Editing a minibinder against ribosomal RNA large subunit methyltransferase H

The site posed a problem of mixed chemistry: a mostly helical surface where hydrophobic side chains lay among charged and polar ones. A binder had to cover the former without leaving the latter cut off from both water and partners. The target was ribosomal RNA large subunit methyltransferase H from an Acidobacteriota bacterium. All structures here were modelled, and every binding effect is a prediction rather than a measurement.

Target sequence: MTYPITLIAFGKSKQTAHRELMEHYQTLLKRYIRLTLHELPESKQEGLMGLADEATRLRKLLKPQDSLILLSEAGPVMTSHDFAESLSTQLNRGTSLVFAVGSSHGWDQQLKQDAAQLLSLSPMTFPHDLARILFCEQLYRAFSILHGSPYHK

Starting design, 94 residues: DDNREPLSEEDRRIIREVVEKYGFELLQAYFLPDYDLFNIFFKDRRGRQFNLVLEVDPRTGRVLPNPRVYSLQGEYSERARRAGEEVARALRGR

The two are predicted to dock like this:
């Protein structure tokens, strides 16, 4: 059984190498999940209105049963094992997981309040196109842990 | 952006008139055809900003009776909520 997981990412991946890495991890993930990727354009508006514009577009993609997890530096940092356990718990309960990677400008305040969770990949800052690649790698690592694959050492 | 549409003069006028009636200044308004919604921004006299989102039924073109108003600084405003409801009714009835 493969779990449906959605990833929403703001901004276009402009480099061929980054698109190839995304495709690589998407292919690896097919063993465990059905990943749906939505790439949304960054807002041309500045400041808080730009963040709200992005939040509006993200909300339209959500279904009532979706559990939104925002990648944010304000979220807790987890070990790979903690992330795997959290995923296992939520997926076994039938939770519909939607992860989102924002633009370099962060997230709308109301969206952060409405999200089911915040998650941090690192205290460090990454460009949005690299952040989505790292997320997919960590997702694959988590499923490898859950399935006893030697990928995680 | 790329997938926004400017509003008709009538729709823009209606939005501005209602928003101003409630004491706000209209900042920007446009339609997002890929999402079938109006995206509207306004501020109060203190500079607090709000986002009004109005969904549209793509089959009929009618504004749905479910306006959502968000404070961009997170501070609730009943006046902004009421303005959003009246904008939705006015656009629905045009």

The binder faced the site with four strands and nearby loops. Its Leu27, Phe41 and Leu72 gathered around target Met49, while its Tyr30, Asn39 and Asn51 supplied hydrogen bonds. Below, residues belong to the binder unless identified as the target's.

Trial 1 showed what p.Phe41Tyr + p.Gln49Met did to this binder: it sharply lowered predicted affinity. Phe41 in strand 2 had covered target Met49 and Ala52, while Gln49 in strand 3 only grazed target Met49. No reliable pose emerged. Burying a hydroxyl on that nonpolar patch may have been costly, but neither edit was tested alone.

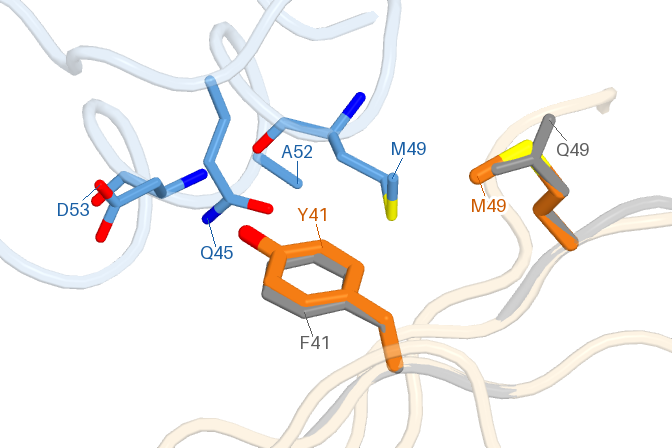
p.Phe41Tyr + p.Gln49Met on the earlier pose, with old side chains gray, new ones orange, and target Gln45, Met49, Ala52 and Asp53 blue. Throughout, dashed lines are the polar contacts of just the one model drawn; the text counts only contacts that most of the models share.

Trial 2 looked at p.Gln73Asn. Predicted call: greatly reduced binding. Loop residue Gln73 had rested against target Leu48, and with the shorter amide the binder could not be placed confidently. That contact alone did not explain so large an effect.

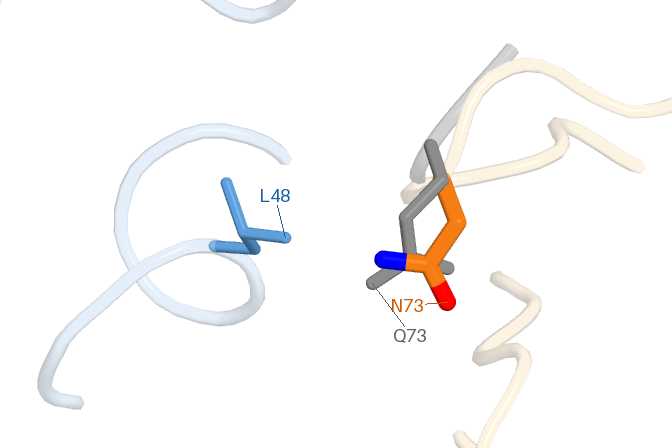
p.Gln73Asn laid onto the earlier pose, beside target Leu48.

Trial 3, p.Glu55Asp vs. the best design so far: predicted to be much stronger. Glu55 in strand 3 had hardly met target Lys60, whereas Asp55 formed a salt bridge with it. The shorter side chain probably positioned the same charge better. Elsewhere, Asp2 gained contact with target Lys44 and a backbone hydrogen bond to target Arg57. The edit was kept.

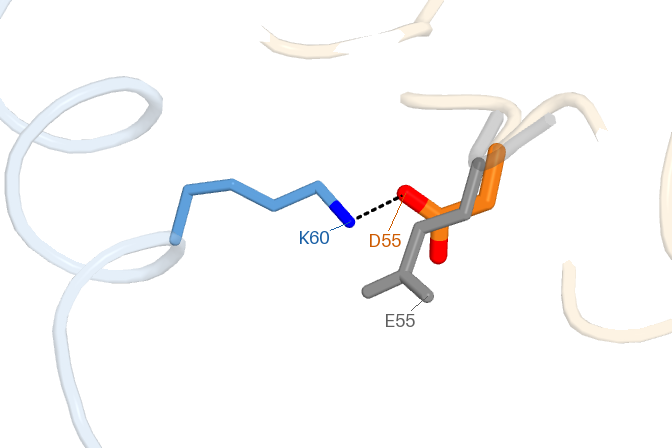
p.Glu55Asp beside target Lys60.

In trial 4, against the best design so far, the p.Asp2Leu + p.Gln73Trp variant lost heavily on predicted affinity. Leucine removed the loop charge that had paired with target Arg57, and tryptophan put a bulky ring where Gln73 had met target Leu48. With no dependable pose, either edit could have been responsible.

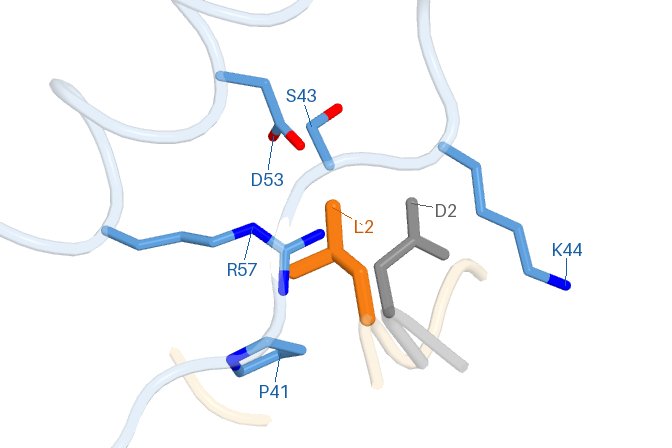
p.Asp2Leu on the earlier pose, near target Lys44, Asp53 and Arg57.

In trial 5, it seemed that p.Asn51Gln + p.Gln73Arg left modelled affinity far lower. Asn51 in strand 3 had touched target Ala52 and hydrogen-bonded to target Thr56. A longer amide might have spoiled that geometry, but arginine also brought charge toward target Leu48, and the complex was too uncertain to interpret.

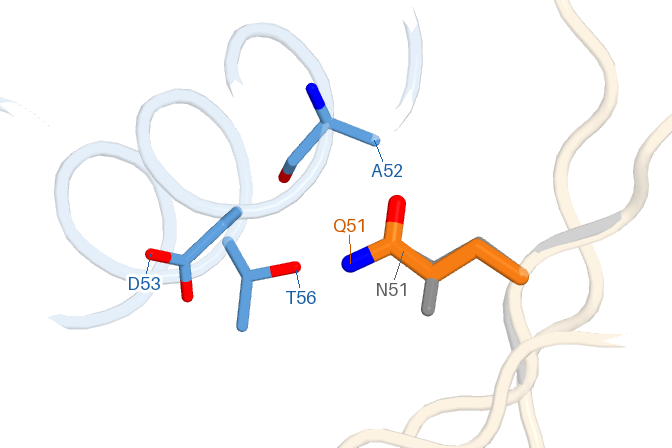
p.Asn51Gln on the earlier pose, near target Ala52, Asp53 and Thr56.

Trial 6 was variant p.Asn3Gly + p.Arg4Glu + p.Tyr35Phe; predicted affinity versus the best design so far was higher. Among these loop positions, residue 3 had no stable contact before or after, and either ring at 35 lay against target Arg57 and Lys60. Glu4 gave up a salt bridge for repulsion with target Asp53, but hydrogen-bonded to target Gln45 and removed a positive charge near target Arg57. Asp2 lost the contacts gained in trial 3. These mixed changes singled out no cause, and all three edits were kept.

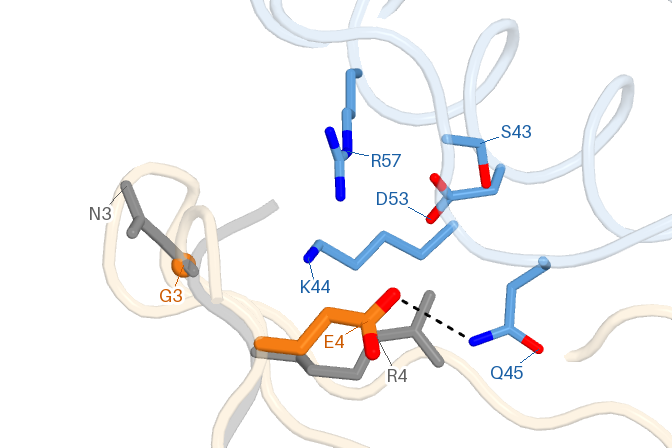
p.Arg4Glu + p.Asn3Gly near target Lys44, Gln45, Asp53 and Arg57.

Trial 7 showed what p.Phe35Tyr + p.Tyr70Val did: it greatly lowered expected affinity. Tyr70 in strand 4 had lain across target Arg59 and Gln110, and the variant found no convincing pose. Earlier designs had accommodated Tyr35 against target Arg57 and Lys60, so losing the large ring at 70 was the likelier cause.

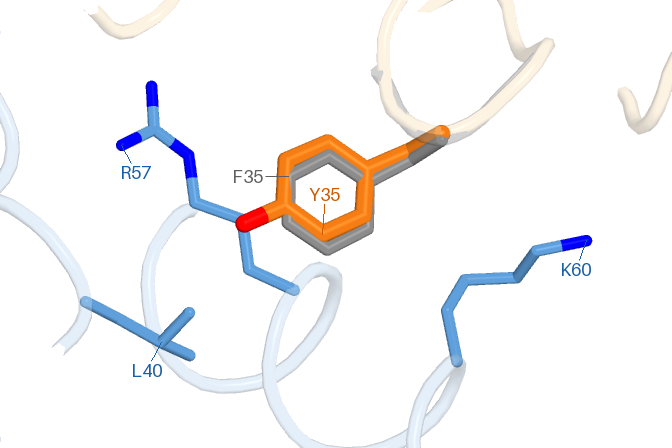
p.Phe35Tyr on the earlier pose, near target Leu40, Arg57 and Lys60.

Trial 8 looked at p.Asp1Ser. Predicted call: little change in binding. Asp1 had formed a salt bridge with target Lys44, while Ser1 made no lasting contact. An ion pair at the chain's end, presumably competing with water, appeared to be worth little. The edit was not kept.

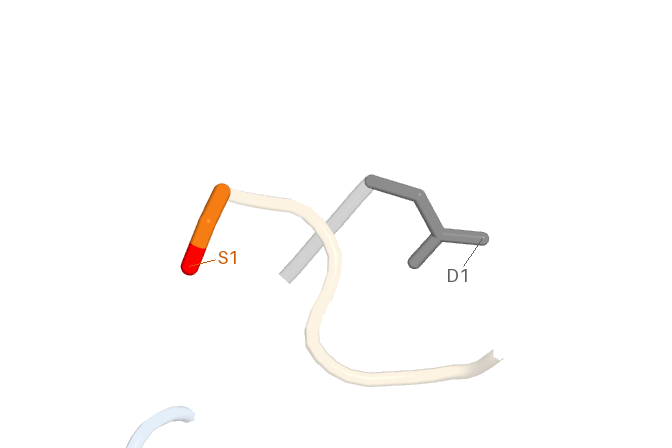
p.Asp1Ser, with the old binder laid onto the new pose and no target residue near enough to draw.

Trial 9, p.Leu37Val + p.Gly74Leu vs. the best design so far: computed to be stronger. In strand 2, Val37 retained leucine's contact with target Lys60 but withdrew from target Thr56, which Asn39 now touched and hydrogen-bonded. In the loop, Leu74 reached target Gln109 and Gln110, where glycine had offered no stable contact. The Asp1 salt bridge and Gln73's packing against target Leu48 were lost. Added surface and room for Asn39 may each have helped, and both edits were carried forward.

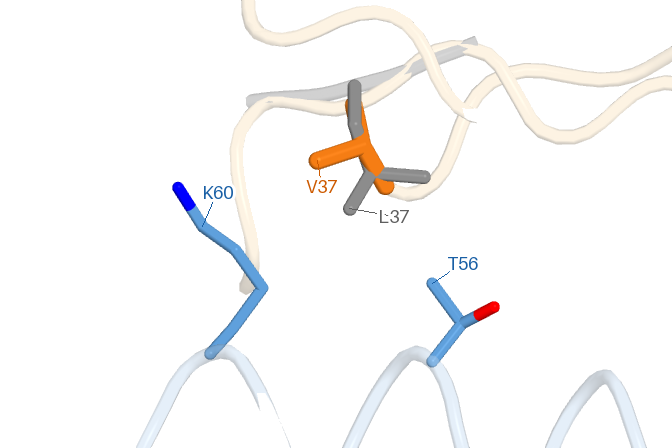
p.Leu37Val beside target Thr56 and Lys60.

In trial 10, against the best design so far, the p.Tyr70Met variant lost badly on predicted affinity. No trustworthy pose remained. This lone edit suggested that a flexible hydrophobic chain could not replace tyrosine's flat, polar-tipped ring against target Arg59 and Gln110.

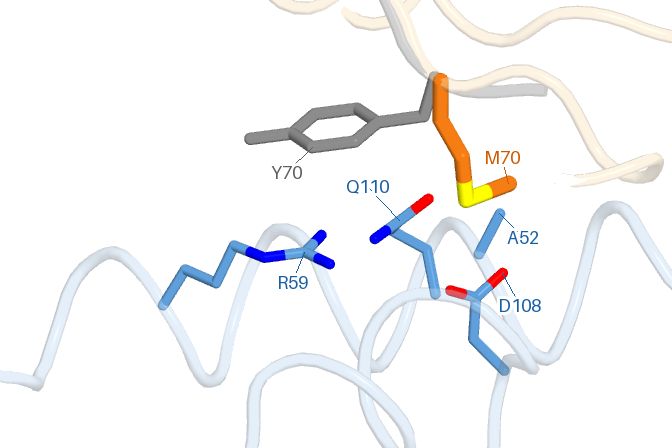
p.Tyr70Met on the earlier pose, near target Arg59 and Gln110.

In trial 11, p.Glu4Tyr + p.Asn39Tyr appeared to leave computed affinity much lower. Glu4 had hydrogen-bonded to target Gln45, and Asn39 in strand 2 to target Asp53 and Thr56. A ring at 39 may have crowded that polar network, though the edits were not separated and the pose was unreliable.

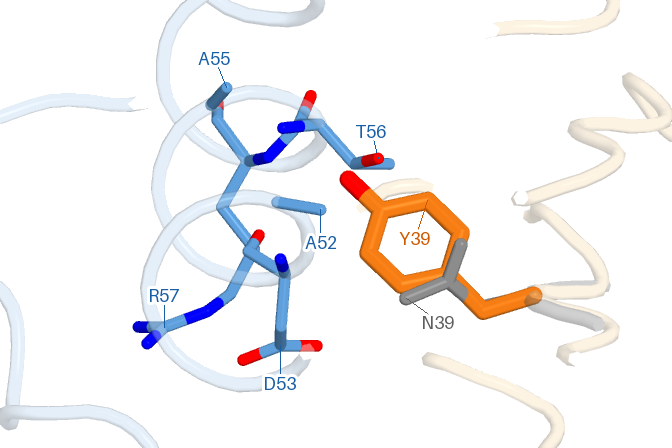
p.Asn39Tyr on the earlier pose, near target Asp53, Thr56 and Arg57.

Trial 12 was variant p.Tyr70Asp + p.Leu74Gln; predicted affinity versus the best design so far was far lower. Asp70 only skimmed target Arg59 and Gln110, forming no salt bridge despite the nearby positive charge. Gln74 held target Gln109 but not Gln110, and Asn39 and Asn51 lost their hydrogen bonds to target Thr56. Reduced packing here may have loosened the neighboring interface.

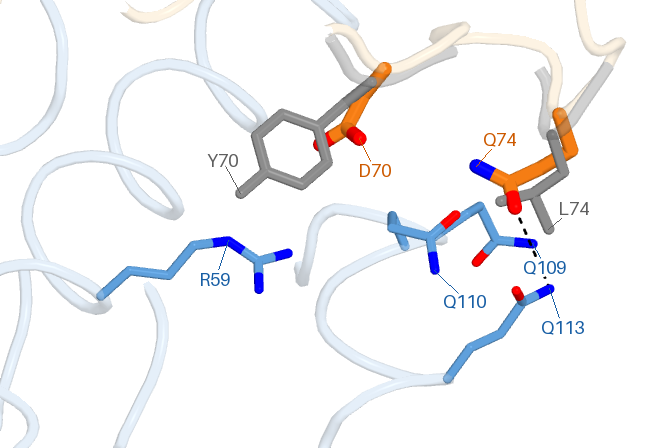
p.Leu74Gln + p.Tyr70Asp near target Arg59, Gln109, Gln110 and Gln113.

Trial 13 showed what p.Gly3Asn + p.Phe35Tyr did: it kept predicted affinity about the same. Asn3 added a hydrogen bond to target Lys44. Tyr35 stayed against target Arg57 and Lys60 but lacked phenylalanine's contact with target Leu61. The effects were perhaps small or offsetting, and neither edit was kept.

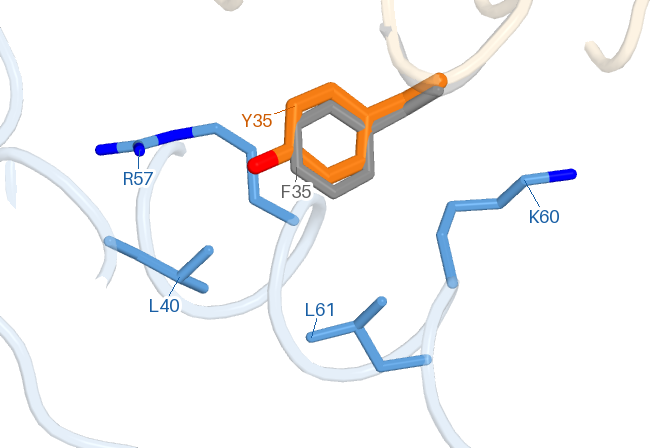
p.Phe35Tyr near target Leu40, Arg57, Lys60 and Leu61.

Trial 14 looked at p.Glu4Asp + p.Leu74Val. Predicted call: strongly reduced binding. Asp4 lost the hydrogen bond to target Gln45, and Val74 touched target Gln109 and Gln113 instead of Gln109 and Gln110. Both edits shortened a side chain while preserving its character, suggesting that reach mattered at one position or both.

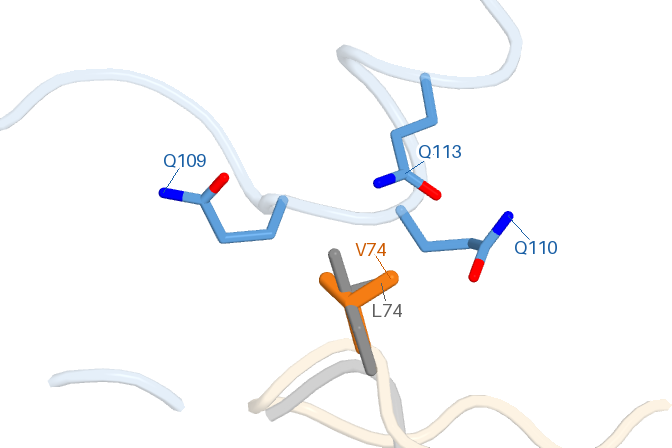
p.Leu74Val near target Gln109, Gln110 and Gln113.

Trial 15, p.Tyr30Leu vs. the best design so far: predicted to be weaker. Tyr30 in strand 1 had leaned on target Gln45 and hydrogen-bonded to target Asp53. Leucine, shorter and without a hydroxyl, merely brushed the former. Glu4 lost its hydrogen bond and Gln28 its contact with target Met49. New contacts, including a salt bridge from Glu4 to target Arg57, apparently did not compensate.

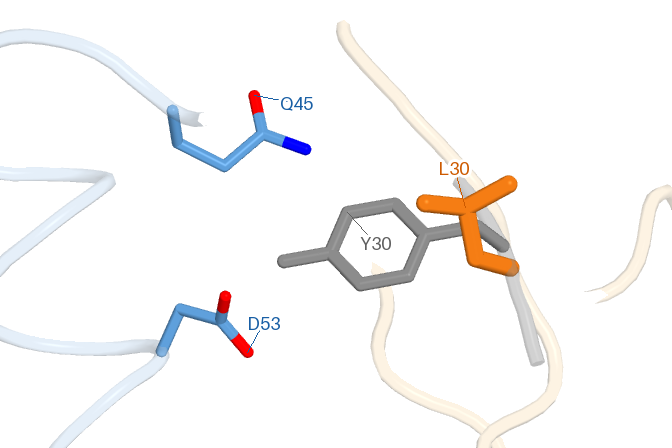
p.Tyr30Leu beside target Gln45 and Asp53.

In trial 16, against the best design so far, the p.Asp55Glu + p.Tyr70Pro variant lost by a wide margin on modelled affinity. It undid the edit that had secured the salt bridge to target Lys60, and replaced the ring against target Arg59 and Gln110 with proline, which tends to disrupt strands. Both plausibly hurt, but there was no credible pose to inspect.

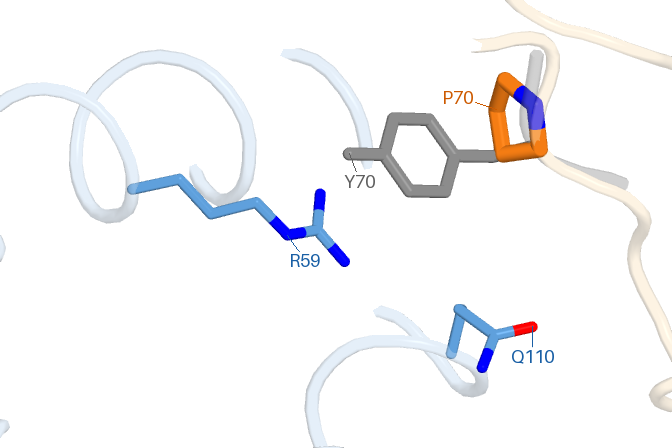
p.Tyr70Pro on the earlier pose, beside target Arg59 and Gln110.

In trial 17, it seemed that p.Asp2Tyr + p.Tyr70Trp + p.Gln73Met left predicted affinity far lower. At two previously marginal positions, Tyr2 now met target Pro41 and Met73 met target Leu48. Trp70 still covered target Arg59 and Gln110. Asn39 lost its hydrogen bond to target Thr56, but the contacts did not fully explain the drop.

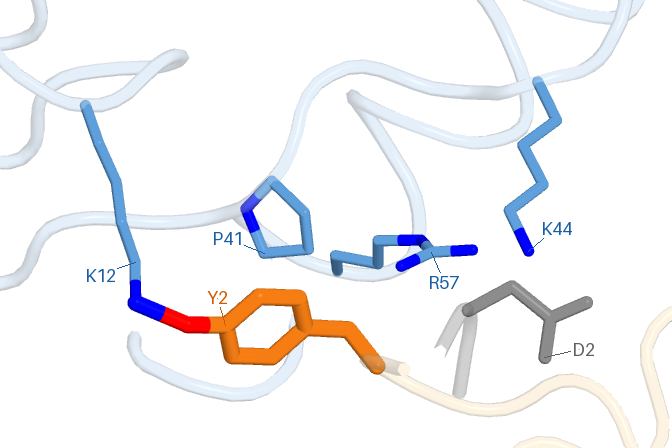
p.Asp2Tyr near target Lys12, Pro41, Lys44 and Arg57.

The best design overall came from trial 9 and carried p.Asn3Gly + p.Arg4Glu + p.Tyr35Phe + p.Leu37Val + p.Glu55Asp + p.Gly74Leu. It was predicted to bind far better than the start, with a confidently modelled interface.

Final design: DDGEEPLSEEDRRIIREVVEKYGFELLQAYFLPDFDVFNIFFKDRRGRQFNLVLDVDPRTGRVLPNPRVYSLQLEYSERARRAGEEVARALRGR

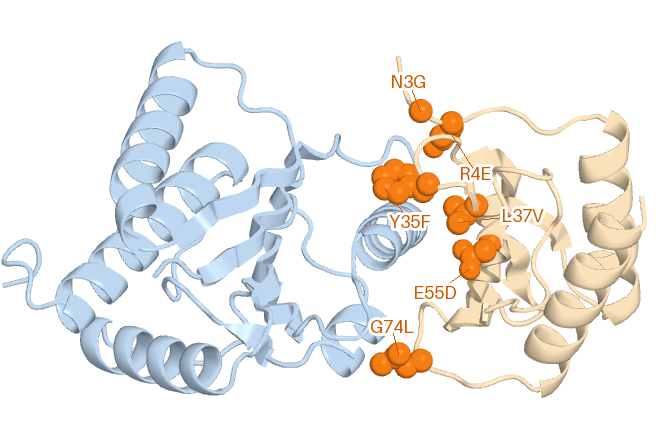
The final complex, with the target pale blue, the binder pale orange, and side chains that differ from the start as orange spheres.

The predictions favored a binder that covered the target's Leu48, Met49 and Ala52 patch with nonpolar Leu27, Phe41 and Leu72, and met target Asp53 and Thr56 with hydrogen bonds from Tyr30 and the compact amides Asn39 and Asn51. Leu32, a ring at 35 and Val37 lined the target's Arg57 and Lys60 region. The clearest preferences, each from a lone edit, were aspartate over glutamate at 55 opposite target Lys60, tyrosine over leucine at 30, and tyrosine over methionine at 70. Glu4, Val37 and Leu74 were favored only in combinations, and the charge at position 1 appeared dispensable.

The predictions argued against replacing Tyr70, since every variant that did so fared far worse, and against shortening Gln73, at least in the starting design. Less certainly, because other edits came along, they disfavored larger side chains at 39 and 51, a hydroxyl at 41, and a shorter or polar replacement for Leu74.